# A Nanobody Against a Microviridae Nonstructural Protein

A phenylalanine stands in a loop of the target, its aromatic ring next in sequence to an acidic glutamate. The target is a nonstructural protein from unclassified Microviridae, possibly a single domain of it, and the binder is a 123-residue nanobody. Every structure and binding effect here is computed, and none is measured.

Target sequence: MIIVSIKDLVADSFFEPKISANEAAAKRDFKLITTQPSDSLLYQRAEDFQMWKLGTWDNRTGTITMEPKLLEQGVKNDLRKQN

Starting nanobody: QVQLQESGGGLVQAGGSLRLSCTTSGLTSSIAALSWFRQAPGEEREFVGAIRWIGGRTDYADSVKGRFTISRDNAKNTFYLQMNSLKTEDTAVYYCAAELRSSWPSALFEGYWGQGTQVTVSS

A model of the two together, with the target as the first chain:
Amino acid sequence: MIIVSIKDLVADSFFEPKISANEAAAKRDFKLITTQPSDSLLYQRAEDFQMWKLGTWDNRTGTITMEPKLLEQGVKNDLRKQN
Amino acid sequence: QVQLQESGGGLVQAGGSLRLSCTTSGLTSSIAALSWFRQAPGEEREFVGAIRWIGGRTDYADSVKGRFTISRDNAKNTFYLQMNSLKTEDTAVYYCAAELRSSWPSALFEGYWGQGTQVTVSS
């Protein structure tokens, strides 16, 4: 399993870390959050955010290994239908 | 829990200025951003702008950029929307909102809303 977090490029900070099964699942979740219309800044300002892998989590040993990696860059949404 | 209360709405002539306040109370340690939204009758809610909790950086919708300014009081319980060069199309109910740092990945929006304050811009 991996440890992931969303980075806010404007605040230069990370959201609370979460566990994901793998990189593909993390990318899918990030795409859903940043492209599905909502009042969240993750949708309204999706270009300000990135999904990051922070490392790995071994649930058999309790071992965390740090391995920071950019997984996905947010892309600006077309907001015309939200207005 | 965070509670939000808007104030400062009213009637103002086009070209005028108005300052909205949003007072926050409760636990604020998990806030990612404080935002302003507006909704005119028959329209969908529109993002106006936000201030990031960490770093205090602001972002604005294109329709208000250069005219509206968001700021936060040093006392940390109030943030503001300064509205200058008001136009009749700025007429709306204005809402403040607090978005939490824990709002992902399981929720599209987790946060708290005020009840709104009316701004009416007359020509």

Numbering is sequential along each chain, not by an antibody scheme. Each step makes one or two swaps in the parent, the best design so far. The starting design has no reliably modelled position on the target.

## Step 1: A33L and R52K

A33L enlarges a CDR1 side chain, and R52K exchanges one positive residue for another in CDR2. Neither old residue has known contacts. With both swaps on the binder, predicted binding is down against the parent. The variant also lacks a dependable pose, so the loss has no structural explanation.

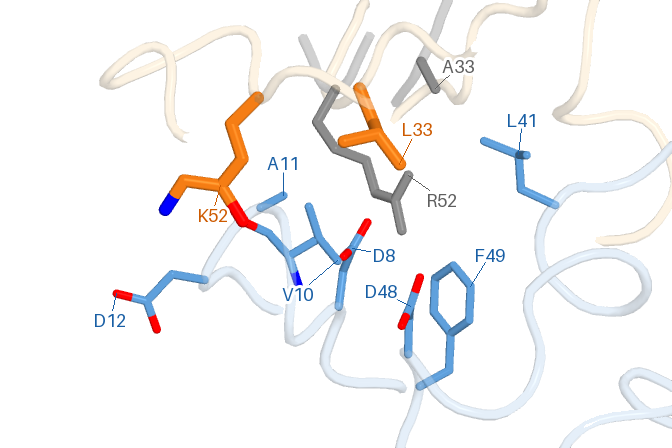
R52K and A33L near target D8, V10, L41 and D48, with old side chains gray, new ones orange and target residues blue. Throughout, dashed lines are the polar contacts of just the one model drawn; the description keeps to bonds found in a majority of the models.

## Step 2: E99I and S103L

Two polar CDR3 residues, their partners unknown, become hydrophobic. Our model suggests that the pair hinders recognition of the target. Placement stays uncertain, and the two effects cannot be separated.

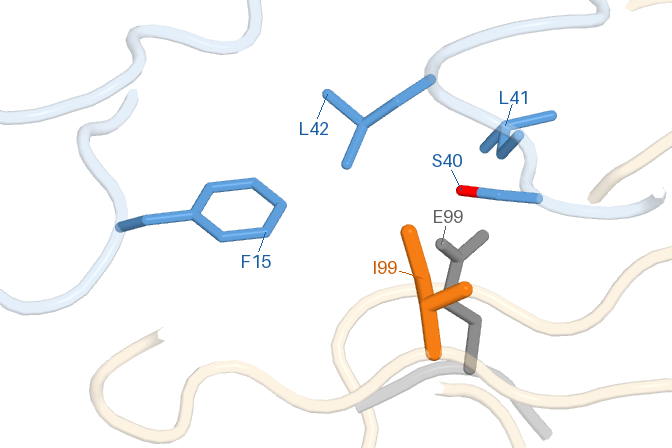
E99I with target F15, S40, L41 and L42.

## Step 3: I54A

I54A trims a CDR2 isoleucine, with no assignable contacts, to a methyl group. Against the parent, the variant roughly ties on predicted affinity. No pose emerges, and the starting design remains the parent.

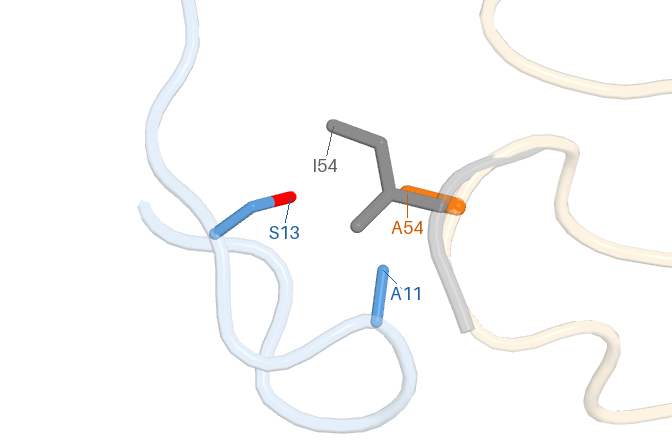
I54A with target A11 and S13.

## Step 4: R52H and F109Y

R52H puts a shorter, mostly neutral ring in CDR2, while F109Y adds a hydroxyl in CDR3. The old contacts are again unknown. The binder bearing both is expected to engage the target less tightly than the parent does. It too lacks a trustworthy pose.

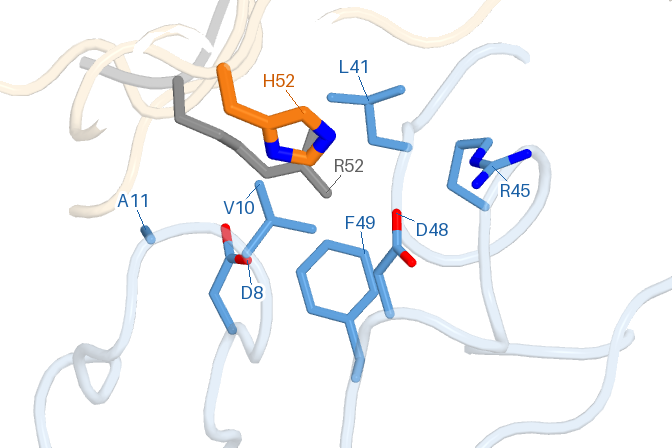
R52H with target D8, V10, L41 and D48.

## Step 5: R52I

R52I alone replaces the CDR2 arginine, still without known partners, with a branched hydrocarbon. The prediction marks affinity as down. There are no contacts to read, but this single swap suggests that arginine supplies something isoleucine cannot.

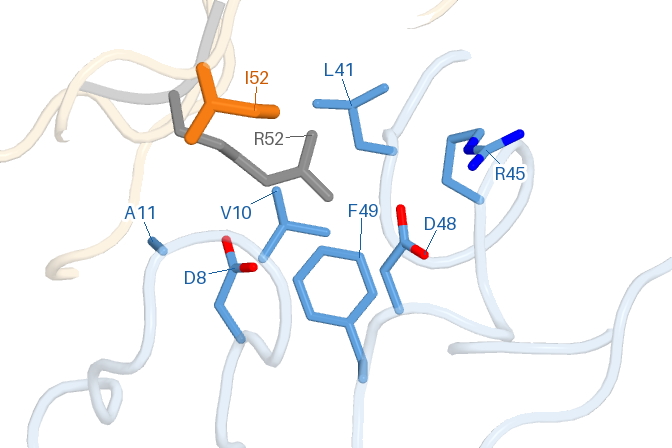
R52I with target D8, V10, L41 and D48.

## Step 6: R101K

R101K keeps a positive charge in CDR3 on a slimmer side chain. The arginine has no established contacts. With this swap, predicted binding is up, and the variant becomes the parent.

A credible pose now appears, in which binder K101 forms a backbone-to-backbone hydrogen bond with target E16. Arginine has the same backbone atoms, so lysine may help indirectly, by letting the loop settle against the target.

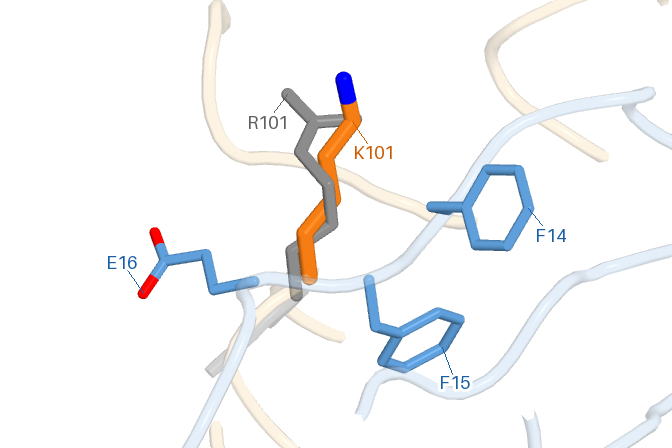
R101K with target F14, F15 and E16.

## Step 7: K101R and S103I

K101R restores arginine at the position bonded to target E16. S103I enlarges a CDR3 serine that only grazes target F15 and L42. The model suggests that together they weaken recognition. The pose becomes uncertain again, which fits the undoing of step 6, though the isoleucine may also contribute.

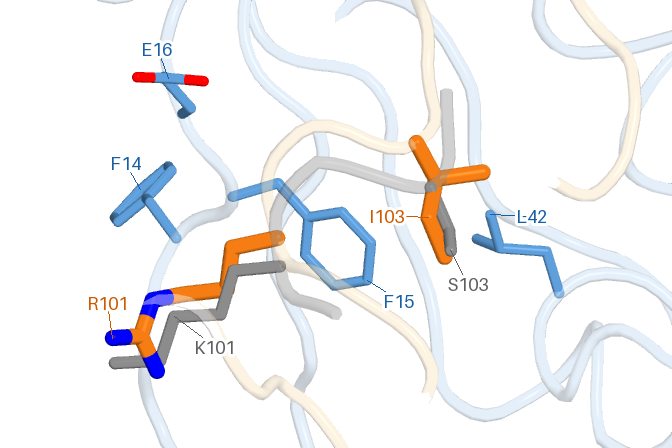
K101R and S103I with target F14, F15, E16 and L42.

## Step 8: R52V

R52V shortens a residue whose role is now visible. Binder R52 forms salt bridges with target D8 and D48 and rests against V10 and L41, although it also lies near the target's like-charged R45. The variant loses heavily to the parent on predicted affinity and has no reliable pose. Valine can neither reach nor neutralize the two aspartates, which probably outweighs any relief from repulsion.

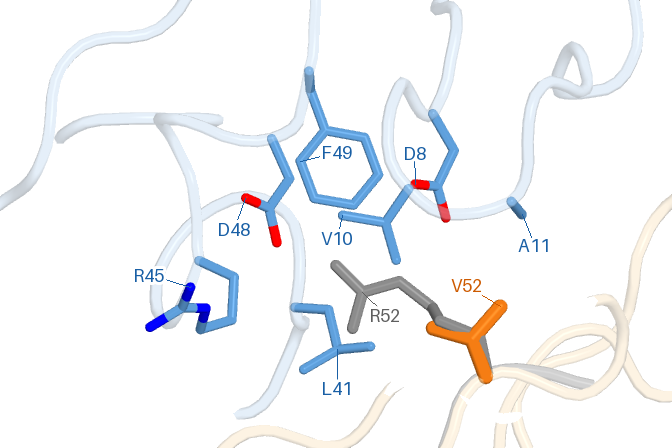
R52V, laid onto the earlier design's pose, with target D8, D48, V10 and L41.

## Step 9: G55N

G55N adds an amide side chain to a CDR2 glycine that has no persistent target contact. The binder bearing it is predicted to engage far more tightly, and becomes the parent.

N55 hydrogen-bonds to the backbone of target V10 and A11 and lies against A11. A short amide suits a loop whose side chains are nonpolar but whose backbone can take hydrogen bonds, and it probably anchors CDR2. Elsewhere, binder F37, F47 and R52 gain packing with target Q44, R45 and A11, respectively. Binder A33 leaves target L41, and binder R52 no longer crowds target R45.

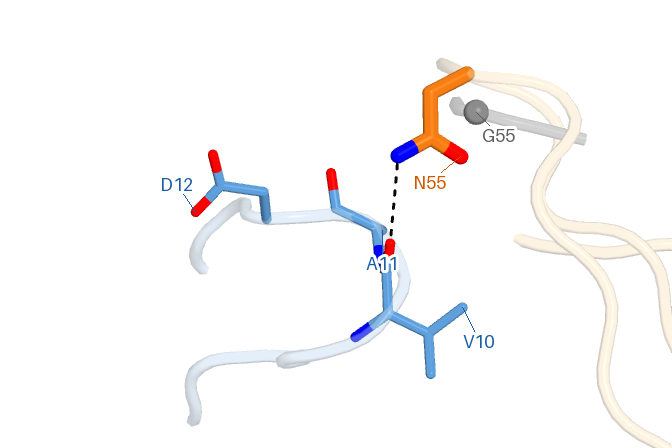
G55N with target V10, A11 and D12.

## Step 10: R57I and P105L

R57I removes a CDR2 charge from a residue lying against target V10. P105L replaces a CDR3 proline that just brushes target I33. Computed affinity rises, and both swaps are carried forward.

I57 keeps the V10 contact, now hydrocarbon against hydrocarbon, and L105 leans on target K18. Binder A32 meets target F15, binder K101 regains its backbone bond to target E16, and S102 also touches E16, while binder F37 loses target Q44. Better seating of CDR3 is plausible, but neither swap can claim the gain alone.

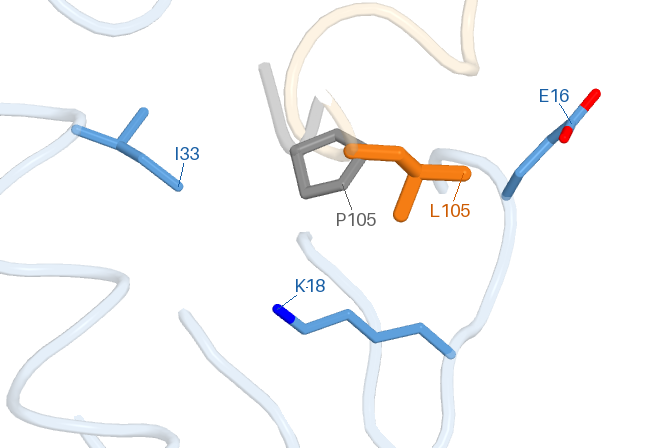
P105L with target E16, K18 and I33.

## Step 11: G111L

G111L gives a side chain to a CDR3 glycine with no lasting target contact. Predicted binding is about flat, and the parent stays. L111 does reach target D39, but a leucine against a carboxylate may gain little.

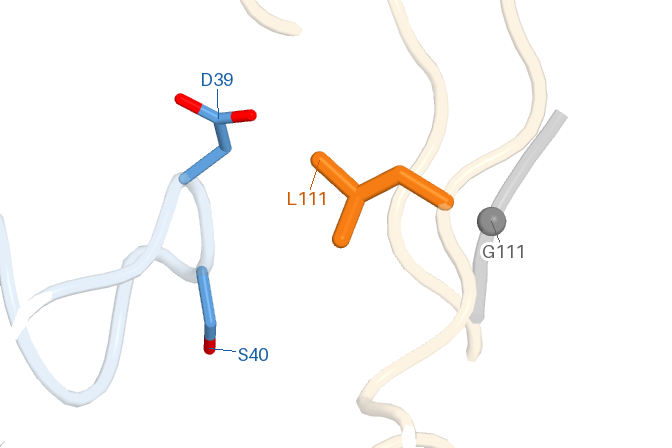
G111L with target D39 and S40.

## Step 12: R52L and N55Y

R52L removes the salt bridges to target D8 and D48 from a residue that also touches V10, A11 and L41. N55Y replaces the amide bonded to the V10 and A11 backbone. Our model suggests that the pair severely hinders recognition, and no convincing pose remains. Two polar anchors vanish together, so their shares of the loss are unknown.

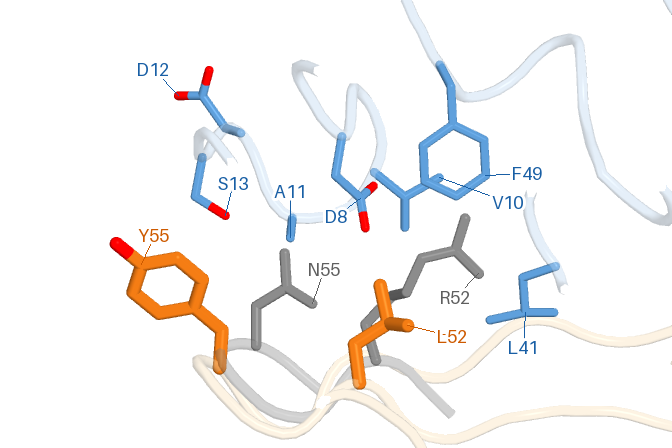
R52L and N55Y with target D8, V10, A11 and L41.

## Step 13: R52N and I57M

R52N offers a neutral amide in place of the arginine bridging target D8 and D48. I57M puts a more flexible chain against target V10. The variant loses by a wide margin on predicted affinity and cannot be placed reliably. Polarity without reach or charge seems insufficient at position 52, though methionine's part is not isolated.

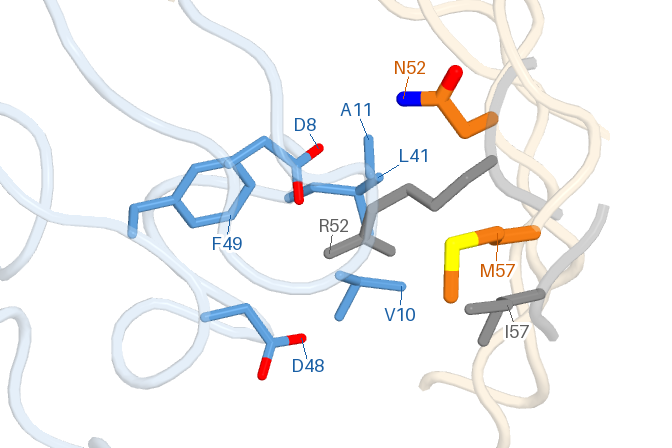
R52N and I57M with target D8, V10, L41 and D48.

## Step 14: S35G and L100I

S35G removes a CDR1 side chain that skims target L41. L100I moves the branch in a CDR3 residue that skims target F15. This binder is expected to engage much less tightly than the parent.

G35 has no stable contact, and I100 still only grazes F15. Such small changes do not explain so large a loss; altered backbone preferences are one possibility.

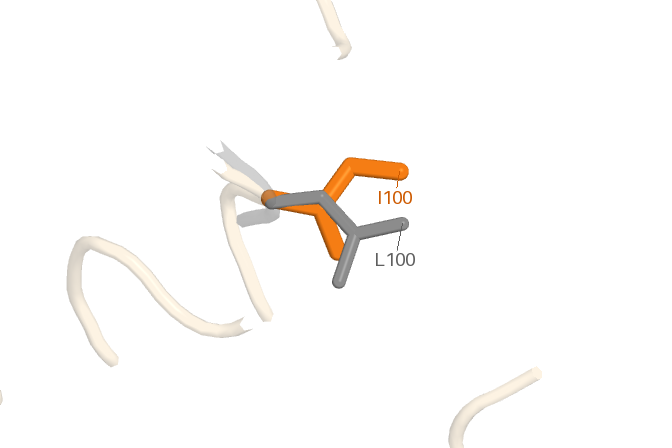
L100I, with no target residue close enough to be drawn.

## Step 15: S35D and E99H

S35D makes the serine near target L41 acidic. E99H replaces a CDR3 glutamate that nestles against target S40 and hydrogen-bonds to both it and the L41 backbone. The affinity prediction drops sharply.

The binder adopts a different pose. H99 hydrogen-bonds to target D8 and touches V10 and L41, while D35 lies near the like-charged target D48. Repulsion and the loss of the glutamate's bonds may both contribute.

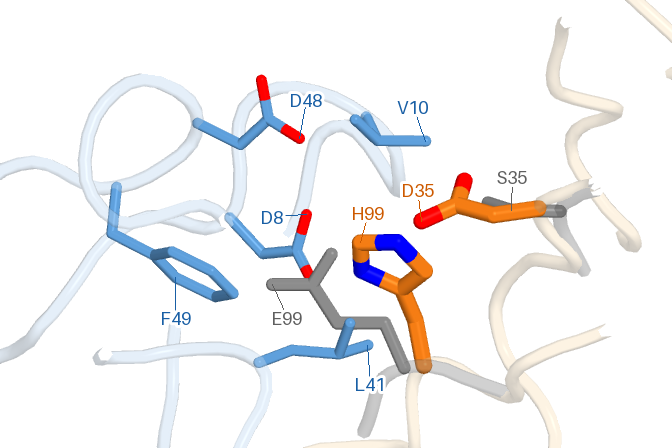
E99H and S35D with target D8, V10, L41 and D48, the old binder laid onto the new pose.

## Step 16: L100P and F109L

In CDR3, L100P constrains the backbone at a residue in faint contact with target F15. F109L removes a ring resting on target D39 and S40. Predicted binding is up, and the pair enters the parent.

P100 remains marginal to F15, and L109 keeps S40 but gives up D39. The contacts do not explain the gain, though proline might stiffen the loop in a useful shape.

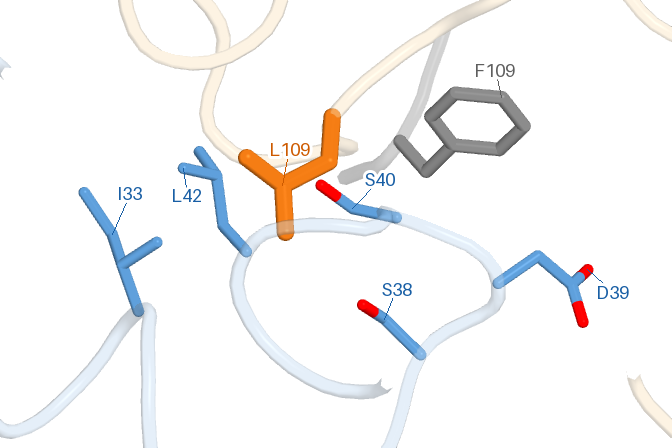
F109L with target I33, D39, S40 and L42.

## Step 17: A50Q and R52W

In CDR2, A50Q enlarges an alanine set against target L41. R52W puts a bulky ring in place of the arginine that pairs with target D8 and D48 and touches V10 and A11. The model suggests that recognition suffers greatly, and the pose is lost. Missing salt bridges and crowding near L41 are both plausible causes.

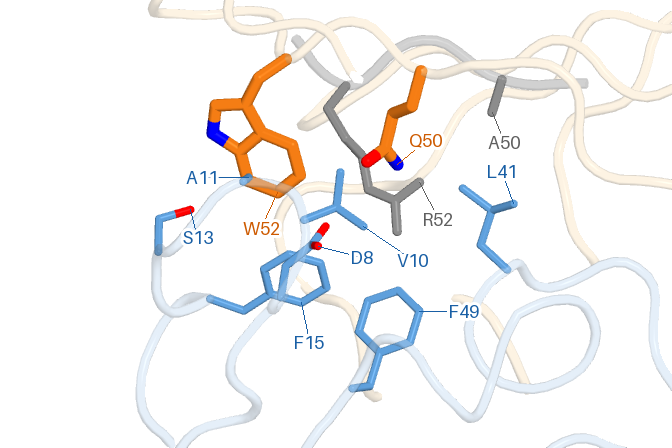
R52W and A50Q with target D8, V10, A11 and L41.

## Step 18: I54V and G111L

I54V shortens a CDR2 side chain lying on target A11, and G111L again replaces the contact-free CDR3 glycine. The variant wins on predicted affinity, and both swaps are kept.

V54 retains A11 and L111 touches target D39, while binder R52 loses its packing on target D8 but keeps the salt bridge. G111L alone was neutral in an earlier parent, so the gain may come from valine, the combination or the changed background.

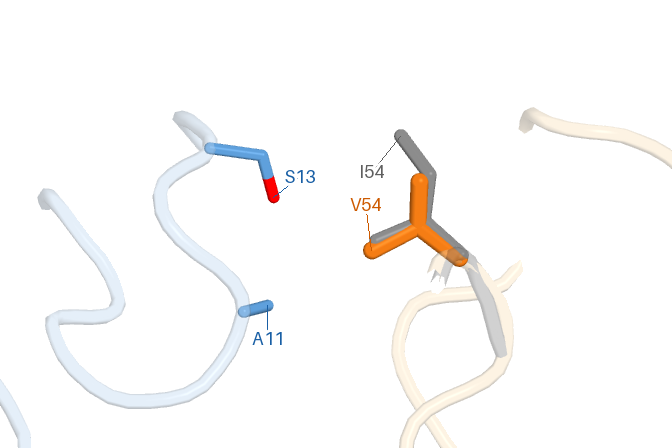
I54V with target A11 and S13.

## What the target wants

The best design is that of step 18, with a confidently modelled interface and far better predicted binding than the start. It carries I54V, G55N, R57I, L100P, R101K, P105L, F109L and G111L.

Final nanobody: QVQLQESGGGLVQAGGSLRLSCTTSGLTSSIAALSWFRQAPGEEREFVGAIRWVNGITDYADSVKGRFTISRDNAKNTFYLQMNSLKTEDTAVYYCAAEPKSSWLSALLELYWGQGTQVTVSS

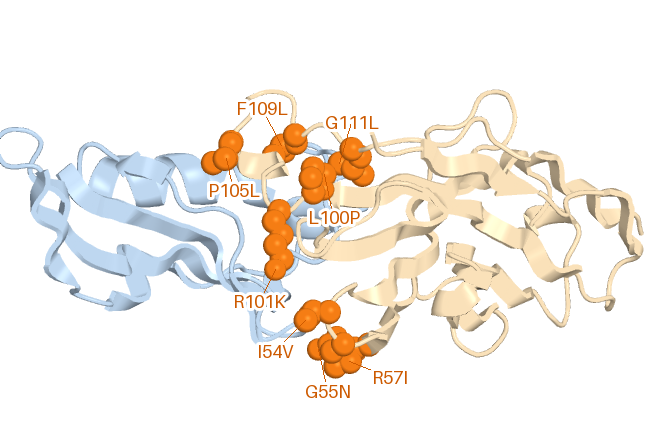
The final complex, target pale blue and binder pale orange, with side chains that differ from the start as orange spheres.

The predictions favor arginine at binder position 52, long and charged enough to bridge target D8 and D48. Every variant replacing it fares worse, even the one with lysine, though most carry a second swap. Nearby, they favor asparagine at 55 for the target's V10 backbone, with aliphatic residues at 50, 54 and 57 against target L41, A11 and V10, respectively.

In CDR3, they favor lysine over arginine at 101, beside target F15 and E16, and glutamate at 99 for target S40 and the L41 backbone. Proline at 100 and leucines at 105, 109 and 111 are supported only as parts of pairs. Binder W104, never swapped, lies across the target's V4–I6 strand, F15–K18, I33 and M51. Two other untested contacts are the salt bridges from binder R45 to target D39 and from binder D59 to target R45.

Beyond keeping R52, the predictions advise against acid at binder position 35 near target D48 and, tentatively, against glycine there or bulk at 50, 55 and 103.